Scientist: The target is a CarboxypepD_reg-like domain-containing protein from Flavobacterium, possibly just one domain of it: MKKILIVLFLSLSLFSFSQKLKFKKGIVTVDGVEFVKYNEEGFFTSYSTLNDVEFITVLSTSYEERNQAYYSTPNPSKFGIKPTITKSVYTVKFPKLDKELTTNMFRKDLITAVYKNKILNEDGSINEENVDTFISKYNNENLKLKIN

The starting binder is a nanobody: QVQLVESGGGSVQAGGSLRLSCAASGSILMLYDVGWFRQAPGKEREGVAALITNYGITYYADSVKGRFTVSLDNAKNTVYLQMNSLKPEDTALYYCAAWDSGDDDEIEEEDVDYWGQGTQVTVSA

The predicted pose of the binder on its target:
Amino acid sequence: MKKILIVLFLSLSLFSFSQKLKFKKGIVTVDGVEFVKYNEEGFFTSYSTLNDVEFITVLSTSYEERNQAYYSTPNPSKFGIKPTITKSVYTVKFPKLDKELTTNMFRKDLITAVYKNKILNEDGSINEENVDTFISKYNNENLKLKIN
Amino acid sequence: QVQLVESGGGSVQAGGSLRLSCAASGSILMLYDVGWFRQAPGKEREGVAALITNYGITYYADSVKGRFTVSLDNAKNTVYLQMNSLKPEDTALYYCAAWDSGDDDEIEEEDVDYWGQGTQVTVSA
């Protein structure tokens, strides 16, 4: 059992069509094929093409909200449940295009979406039209209000 | 790059307590789900405790429930495992781990993004 939860779903995932992303030693692979590079420093992550051209930066910020589980669970502190939860929000920038979005997609979710939406062309250049479509699809203005 | 460093392992008599620490550098642990795994000699590595940071929810293996507590100190960027009422069967190499938060509870051990090197806990009868 690799997590506290049941492992049997792994064998069923052999019939799935989802991409498997791995972040290891500064490289993100998609189904074992190198895709992009990453560098993490505190709340800031940069993503670069395999030719070291930065194309995405991510700034992680957070906000607190009321933890409903605390108020609906008898004796919540016995279970380590706190009255507030900290949620993360990500400002994703395309620095060469001076464009951005606000999202709750982190690391694997974000880069899976980048891959699926073909933000990088096959030659490794950024596809500006696909970036515009990506921002239109994933930008969440409600999250932006929570951090400003 | 993210690095996880465990400390606090050692030898203790049955019934005793230890607190393991795992300090992170290079990234901020509150951005991840975090937890503890252990591997006893001759056994597969198993999950011990997890903290789902988005909602402050904790999970424990049945064998440690009520005895172990996982917690995160954001200011110190450190996750802890408080181990009470230790038994000889708790003897193992304990690893801290961090992985991307998500809705999916089908997380393979191979999907852990960052592992510590491990700290030994030995419980004498």
């Amino acid at each position: 059992m690799k997590k506290i939860l049941i492992v049997l779903f792994l064998s069923l995932s052999l019939f799935s069509f989802s991409q498997k992303l791995k972040f290891k030693k500064g490289i993100v692979t998609v189904d074992g094929v190198e895709f992009v590079k990453y560098n993490e420093e505190g709340f800031f992550t940069s993503y670069s093409t395999l030719n070291d051209v930065e194309f995405i930066t991510v700034l992680s910020t957070s906000y607190e909200e009321r933890n409903q589980a605390y108020y609906s669970t008898p004796n919540p502190s016995k279970f380590g449940i706190k009255p507030t939860i900290t949620k993360s929000v990500y400002t994703v920038k395309f620095p060469k295009l001076d464009k951005e979005l606000t999202t709750n997609m982190f690391r694997k979710d974000l880069i899976t979406a980048v891959y699926k939406n073909k933000i990088l062309n096959e030659d490794g250049s950024i596809n500006e039209e696909n970036v515009d479509t990506f921002i239109s699809k994933y930008n969440n203005e409600n999250l932006k209000l929570k951090i400003n | 790059q993210v690095q996880l460093v465990e400390s606090g392992g050692g030898s203790v008599q049955a019934g005793g307590s230890l607190r393991l620490s795992c300090a992170a550098s290079g990234s901020i642990l509150m951005l991840y789900d975090v937890g503890w795994f252990r591997q006893a000699p001759g056994k597969e590595r198993e999950g011990v405790a997890a903290l789902i940071t988005n909602y402050g929810i904790t999970y424990y293996a049945d064998s440690v429930k009520g005895r172990f507590t996982v917690s995160l100190d954001n200011a110190k960027n450190t996750v802890y495992l408080q181990m009470n009422s230790l038994k000889p069967e708790d003897t193992a190499l304990y690893y801290c781990a961090a992985w991307d938060s998500g809705d999916d509870d089908e997380i393979e051990e191979e999907d852990v993004d960052y592992w510590g090197q491990g700290t030994q806990v030995t419980v004498s009868a």

Numbering runs sequentially along each chain, without an antibody scheme. Where does the nanobody sit?

Colleague: Its CDR1 lies over the target's Gly42, Phe43 and Phe106, while aspartates in CDR3 meet the target's Arg107 and Lys108. Binder Tyr32 and Tyr114 both hydrogen-bond to target Glu40, and Tyr55 in CDR2 rests against target Lys87. Every structure and binding change here is a computed prediction, not a measurement.

Scientist: Each round's substitutions go into the best binder so far, the incumbent. Does Ser101Pro make this binder stickier to the target?

Colleague: Yes, it is predicted to be stickier, and becomes the incumbent. Ser101 in CDR3 has no lasting contact, whereas proline lies against the target's Phe106. Its nonpolar ring suits an aromatic surface and may also steady the loop.

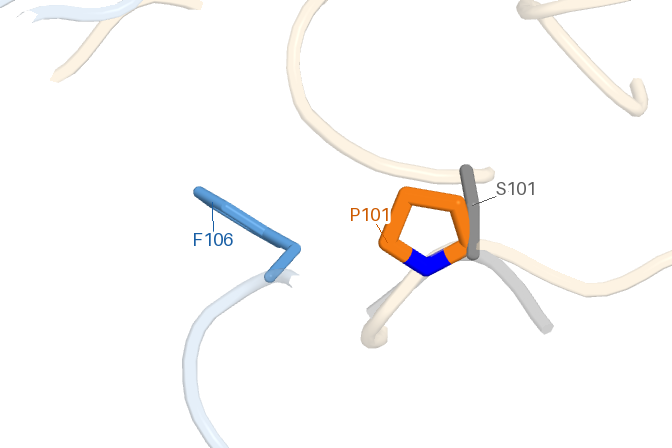
Ser101Pro beside target Phe106, with the old side chain gray, the new one orange and target residues blue. Throughout, dashed lines are the polar contacts of just the one model drawn; the discussion ignores those that don't recur across predictions.

Scientist: Is Met30Ala/Leu31Phe harmful or helpful to the complex?

Colleague: Very harmful, by prediction, so it is dropped. Both original CDR1 residues touch the target's Phe43, and Leu31 also reaches its Ser60 and Phe106. The variant cannot be placed reliably. Alanine may leave a gap or phenylalanine may crowd the site, but the two effects are inseparable.

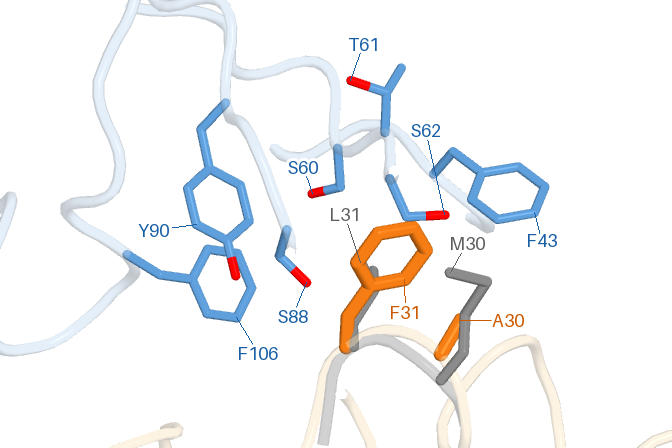
Met30Ala/Leu31Phe among target residues including Phe43, Ser60 and Phe106.

Scientist: Is Met30Gln/Tyr114Met likely to strengthen binding?

Colleague: No, it probably weakens it, and the incumbent stays. Gln30 still touches the target's Phe43, but Met114 in CDR3 loses the tyrosine's hydrogen bonds to target Glu40 and Arg107. Binder Ile28 also leaves target Gly42 and Phe43. The missing hydroxyl is a plausible cause, though a more polar residue 30 could contribute.

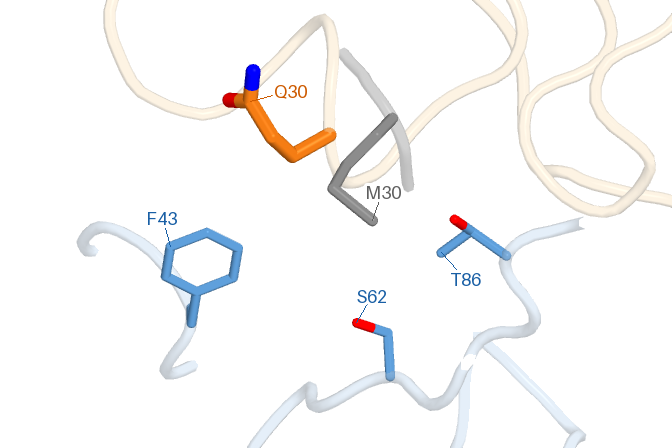
Met30Gln near target Phe43, Ser62 and Thr86.

Scientist: Does Asn54Gln/Pro101Lys bring about stronger binding than the incumbent's?

Colleague: No, predicted binding weakens sharply, and neither is kept. Asn54 in CDR2 only grazes the target strand from Ile85 to Ser88, while Pro101 rests on target Phe106. The variant has no trustworthy placement. Lysine removes the proline ring and adds positive charge near a basic patch, which could hurt, but Gln54 isn't cleared.

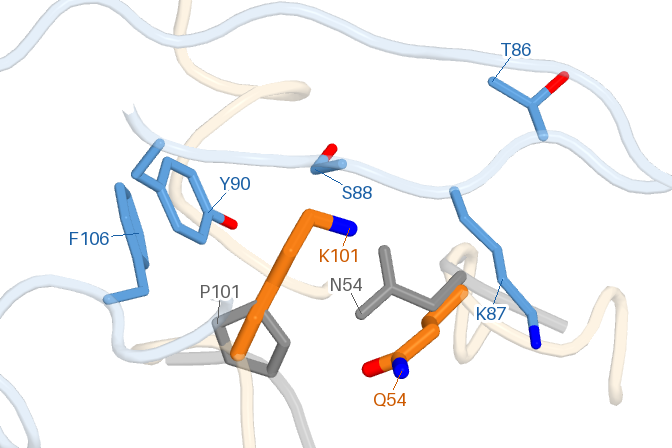
Asn54Gln/Pro101Lys laid onto the earlier pose, near target Thr86, Lys87, Ser88 and Phe106.

Scientist: Would you keep the Tyr32Trp/Asp100Glu variant or drop it?

Colleague: Drop it; modelled binding suffers badly. Binder Tyr32 hydrogen-bonds to target Glu40 and leans on Phe106 and Arg107. Binder Asp100 forms a salt bridge with that arginine and a hydrogen bond to the target's Lys108 backbone. Both replacements are larger and might overfill this area, but the variant's pose is too uncertain to tell.

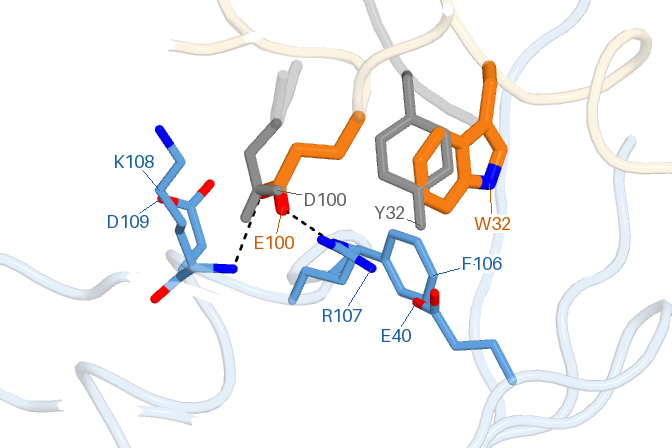
Tyr32Trp/Asp100Glu near target Glu40, Phe106, Arg107 and Lys108.

Scientist: If Ser27Arg/Thr58Pro were made, would binding suffer?

Colleague: No, predicted binding would improve greatly, making this the incumbent. In CDR1, Ser27 merely brushes target Gly42, whereas the long, positive arginine forms a salt bridge with target Glu40. In CDR2, Thr58 has no stable partner, whereas proline settles against target Gly80 and Ile81.

Scientist: Does the rest of the binder follow?

Colleague: Yes, it shifts. Binder Gly56, Ile57 and Tyr60 gain contacts with target Asn67, Ala69 and Phe79, respectively, while binder Tyr32 loses its bond to Glu40 and Tyr55 leaves Lys87. Either substitution, or both, could drive the gain.

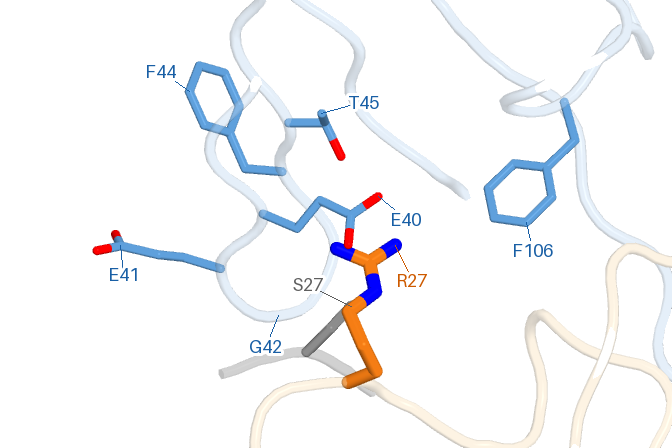
Ser27Arg near target Glu40, Gly42 and Thr45.

Scientist: Does Gly56Asn/Tyr114Gln make the binder stickier?

Colleague: No, far less sticky in the prediction, so it is discarded. Binder Gly56 has a backbone hydrogen bond to target Asn67; asparagine instead engages target Lys82 and Thr84. Gln114 loses the tyrosine's bond to target Arg107. The pose moves, and binder Asp113 loses its salt bridge with target Lys108. Both replacements tried at 114 lose its contacts, though neither comes alone.

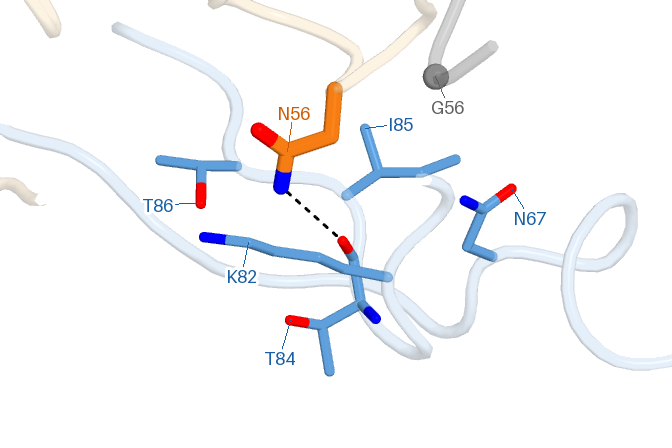
Gly56Asn near target Asn67, Lys82 and Thr84.

Scientist: Is Pro58Ser harmful or helpful?

Colleague: Harmful, the model says, so proline stays. Serine gives up the contact with target Gly80 and Ile81, and the neighbouring binder residues Ile57 and Tyr60 lose target Ala69 and Phe79. This single change shows that Pro58 contributes, perhaps by offering a nonpolar surface while holding CDR2 in shape.

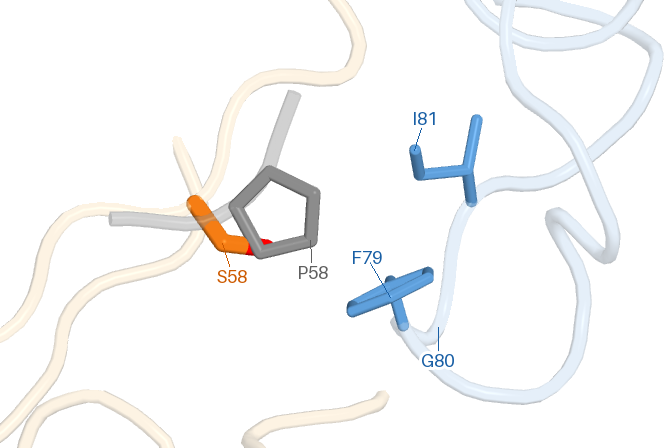
Pro58Ser beside target Phe79, Gly80 and Ile81.

Scientist: Is Ile28Leu/Leu31Thr likely to strengthen binding?

Colleague: No, it probably weakens it, and the pair is set aside. Leu28 keeps isoleucine's contacts with target Gly42 and Phe43. Thr31, shorter and more polar than leucine, loses Phe43 and only skims target Ser60 and its surroundings. Binder Met30 also comes off Phe43. Poorer coverage of that ring is my inference, without either substitution being isolated.

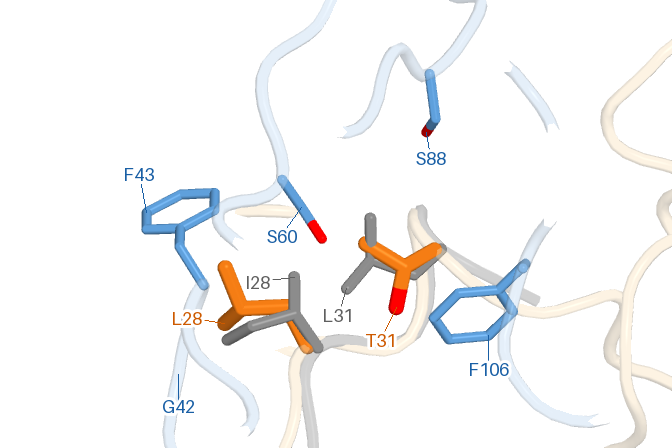
Ile28Leu/Leu31Thr near target Gly42, Phe43 and Ser60.

Scientist: Does Gly26Asn/Ile28Pro bring about stronger binding than the incumbent's?

Colleague: Yes, stronger binding is predicted, and both are carried forward. Binder Gly26 by now only grazes target Glu40 and Gly42, while Asn26 makes a backbone-to-backbone hydrogen bond with Gly42. Pro28 preserves the contacts with target Gly42 and Phe43, although binder Leu31 leaves target Ser60. Both substitutions restrict the backbone, so they may help by shaping CDR1.

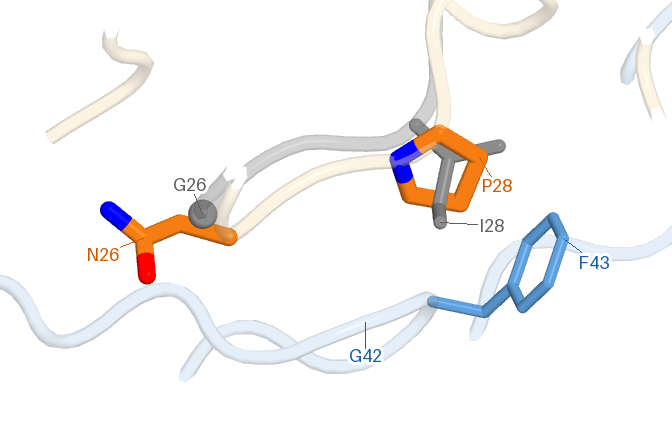
Gly26Asn/Ile28Pro beside target Gly42 and Phe43.

Scientist: Would you keep Asp100Glu on its own, or drop it?

Colleague: Either way; predicted binding hardly shifts, so aspartate stays. Glutamate keeps the same contacts with target Phe106, Arg107 and Lys108, including the salt bridge. The pose adjusts, costing binder Asn26 its backbone bond and bringing binder Arg27 near the like-charged target Arg107. This tolerance casts suspicion on Trp32 in the earlier pairing, although that binder differs elsewhere.

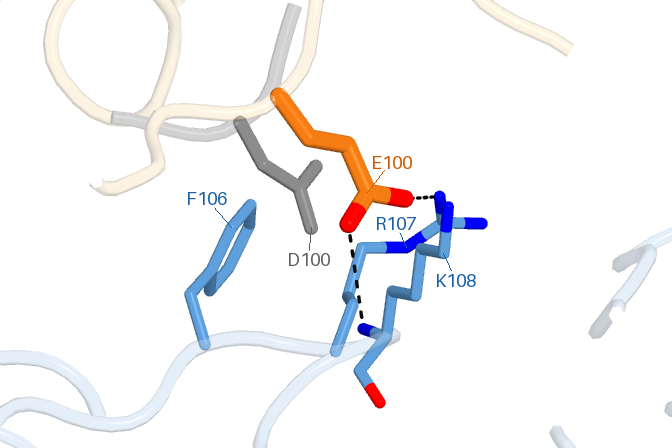
Asp100Glu beside target Phe106, Arg107 and Lys108.

Scientist: If Arg27Tyr/Pro101His were made, would binding suffer?

Colleague: Yes, it is expected to suffer greatly, so the incumbent stands. Tyr27 retains arginine's hydrogen bond to target Thr45 and touches Glu40, but an uncharged ring cannot form the salt bridge. His101 loses proline's contact with target Phe106. The binder shifts, with its Leu31 leaving target Phe43 and its Tyr32 leaving Phe106. Either substitution could be responsible.

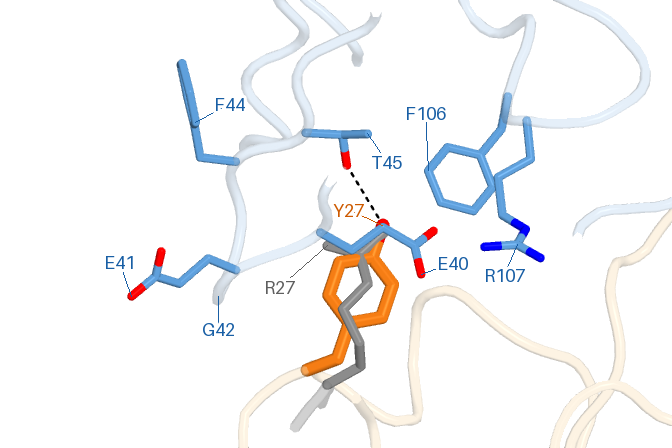
Arg27Tyr near target Glu40, Gly42, Thr45 and Phe106.

Scientist: Does Gly56Gln make the binder stickier?

Colleague: No, it is modelled as less sticky, so glycine remains. Glutamine reaches target Ile85 and Thr86, but the backbone bond to target Asn67 goes. Binder Ile57 also loses target Ala69 and Ile81, and Pro58 loses Gly80. As with asparagine, new contacts displace existing ones, suggesting that glycine's small size or backbone freedom lets CDR2 seat properly.

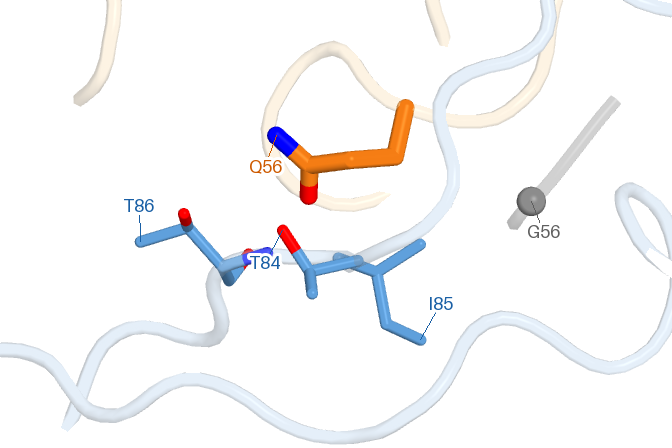
Gly56Gln near target Thr84, Ile85 and Thr86, with the old binder laid onto the new pose.

Scientist: Is Asp100Glu/Pro101Tyr harmful or helpful?

Colleague: Strongly harmful in the prediction, and it isn't kept. Glu100 retains the salt bridge to target Arg107 but loses Phe106 and the Lys108 backbone bond. Tyr101 leaves Phe106 too, only brushing target Phe9, and binder Tyr32 comes off Phe106 and Arg107 as the pose shifts. Since Asp100Glu alone is neutral in this incumbent, the tyrosine, by itself or with glutamate, is the likely cause.

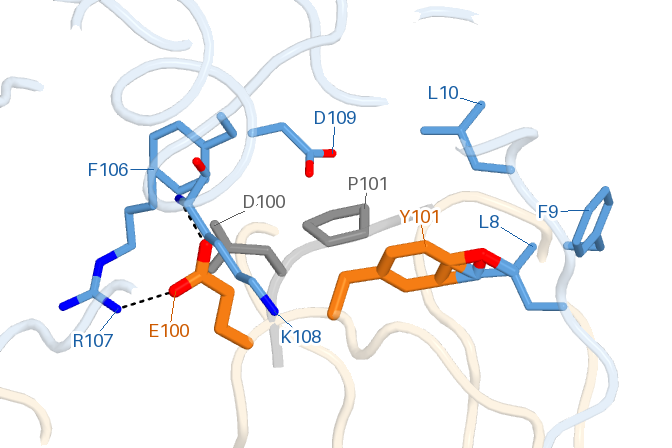
Asp100Glu/Pro101Tyr near target Phe9, Phe106, Arg107 and Lys108.

Scientist: Is Pro101Ser likely to strengthen binding?

Colleague: No, it probably weakens it, so proline is retained. Serine again makes no lasting contact. Binder Leu31 picks up target Phe106, apparently without compensating, and binder Arg27 approaches the positive target Arg107. Proline's predicted advantage over serine therefore holds in two different backgrounds.

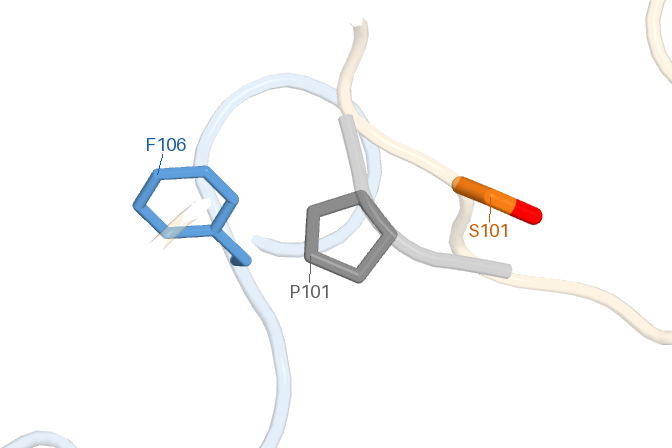
Pro101Ser beside target Phe106.

Scientist: Which design comes out best overall?

Colleague: The one carrying Gly26Asn/Ser27Arg/Ile28Pro/Thr58Pro/Ser101Pro, with a confidently modelled interface and far stronger predicted binding than the start: QVQLVESGGGSVQAGGSLRLSCAASNRPLMLYDVGWFRQAPGKEREGVAALITNYGIPYYADSVKGRFTVSLDNAKNTVYLQMNSLKPEDTALYYCAAWDPGDDDEIEEEDVDYWGQGTQVTVSA

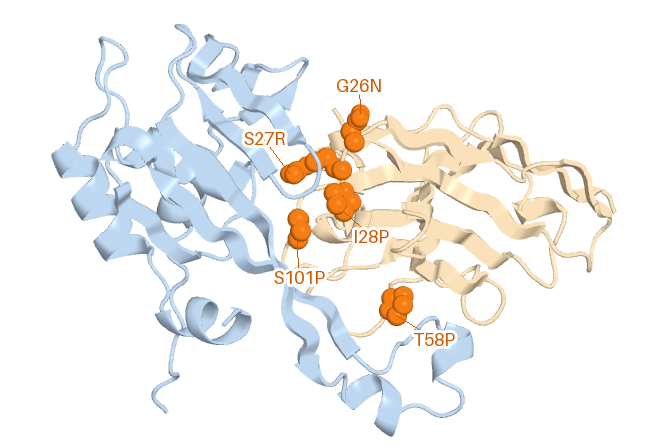
The whole final complex, with the target pale blue, the binder pale orange and side chains that differ from the start as orange spheres.

Scientist: So what does this target want from a binder?

Colleague: The predictions favor three areas of contact. In CDR1, they favor a long positive side chain at 27 facing target Glu40, with Asn26 beside target Gly42 and nonpolar Pro28, Met30 and Leu31 covering target Phe43. Those preferences all come from paired changes.

In CDR2, single substitutions support glycine at 56, which bonds to target Asn67, and proline at 58, against target Gly80 and Ile81. Binder Ile57 and Tyr60 extend that surface.

Around the target's Phe106, Arg107 and Lys108, the predictions favor proline at binder position 101 and either acid at 100, with Tyr32, Asp113 and Tyr114 left in place.

They argue against amide side chains at 56, serine at 58 and replacing Pro101. More tentatively, avoid enlarging Tyr32, changing the size of Leu31, or removing Arg27's charge or Tyr114's phenol. A new contact is worth little if it unseats its neighbours.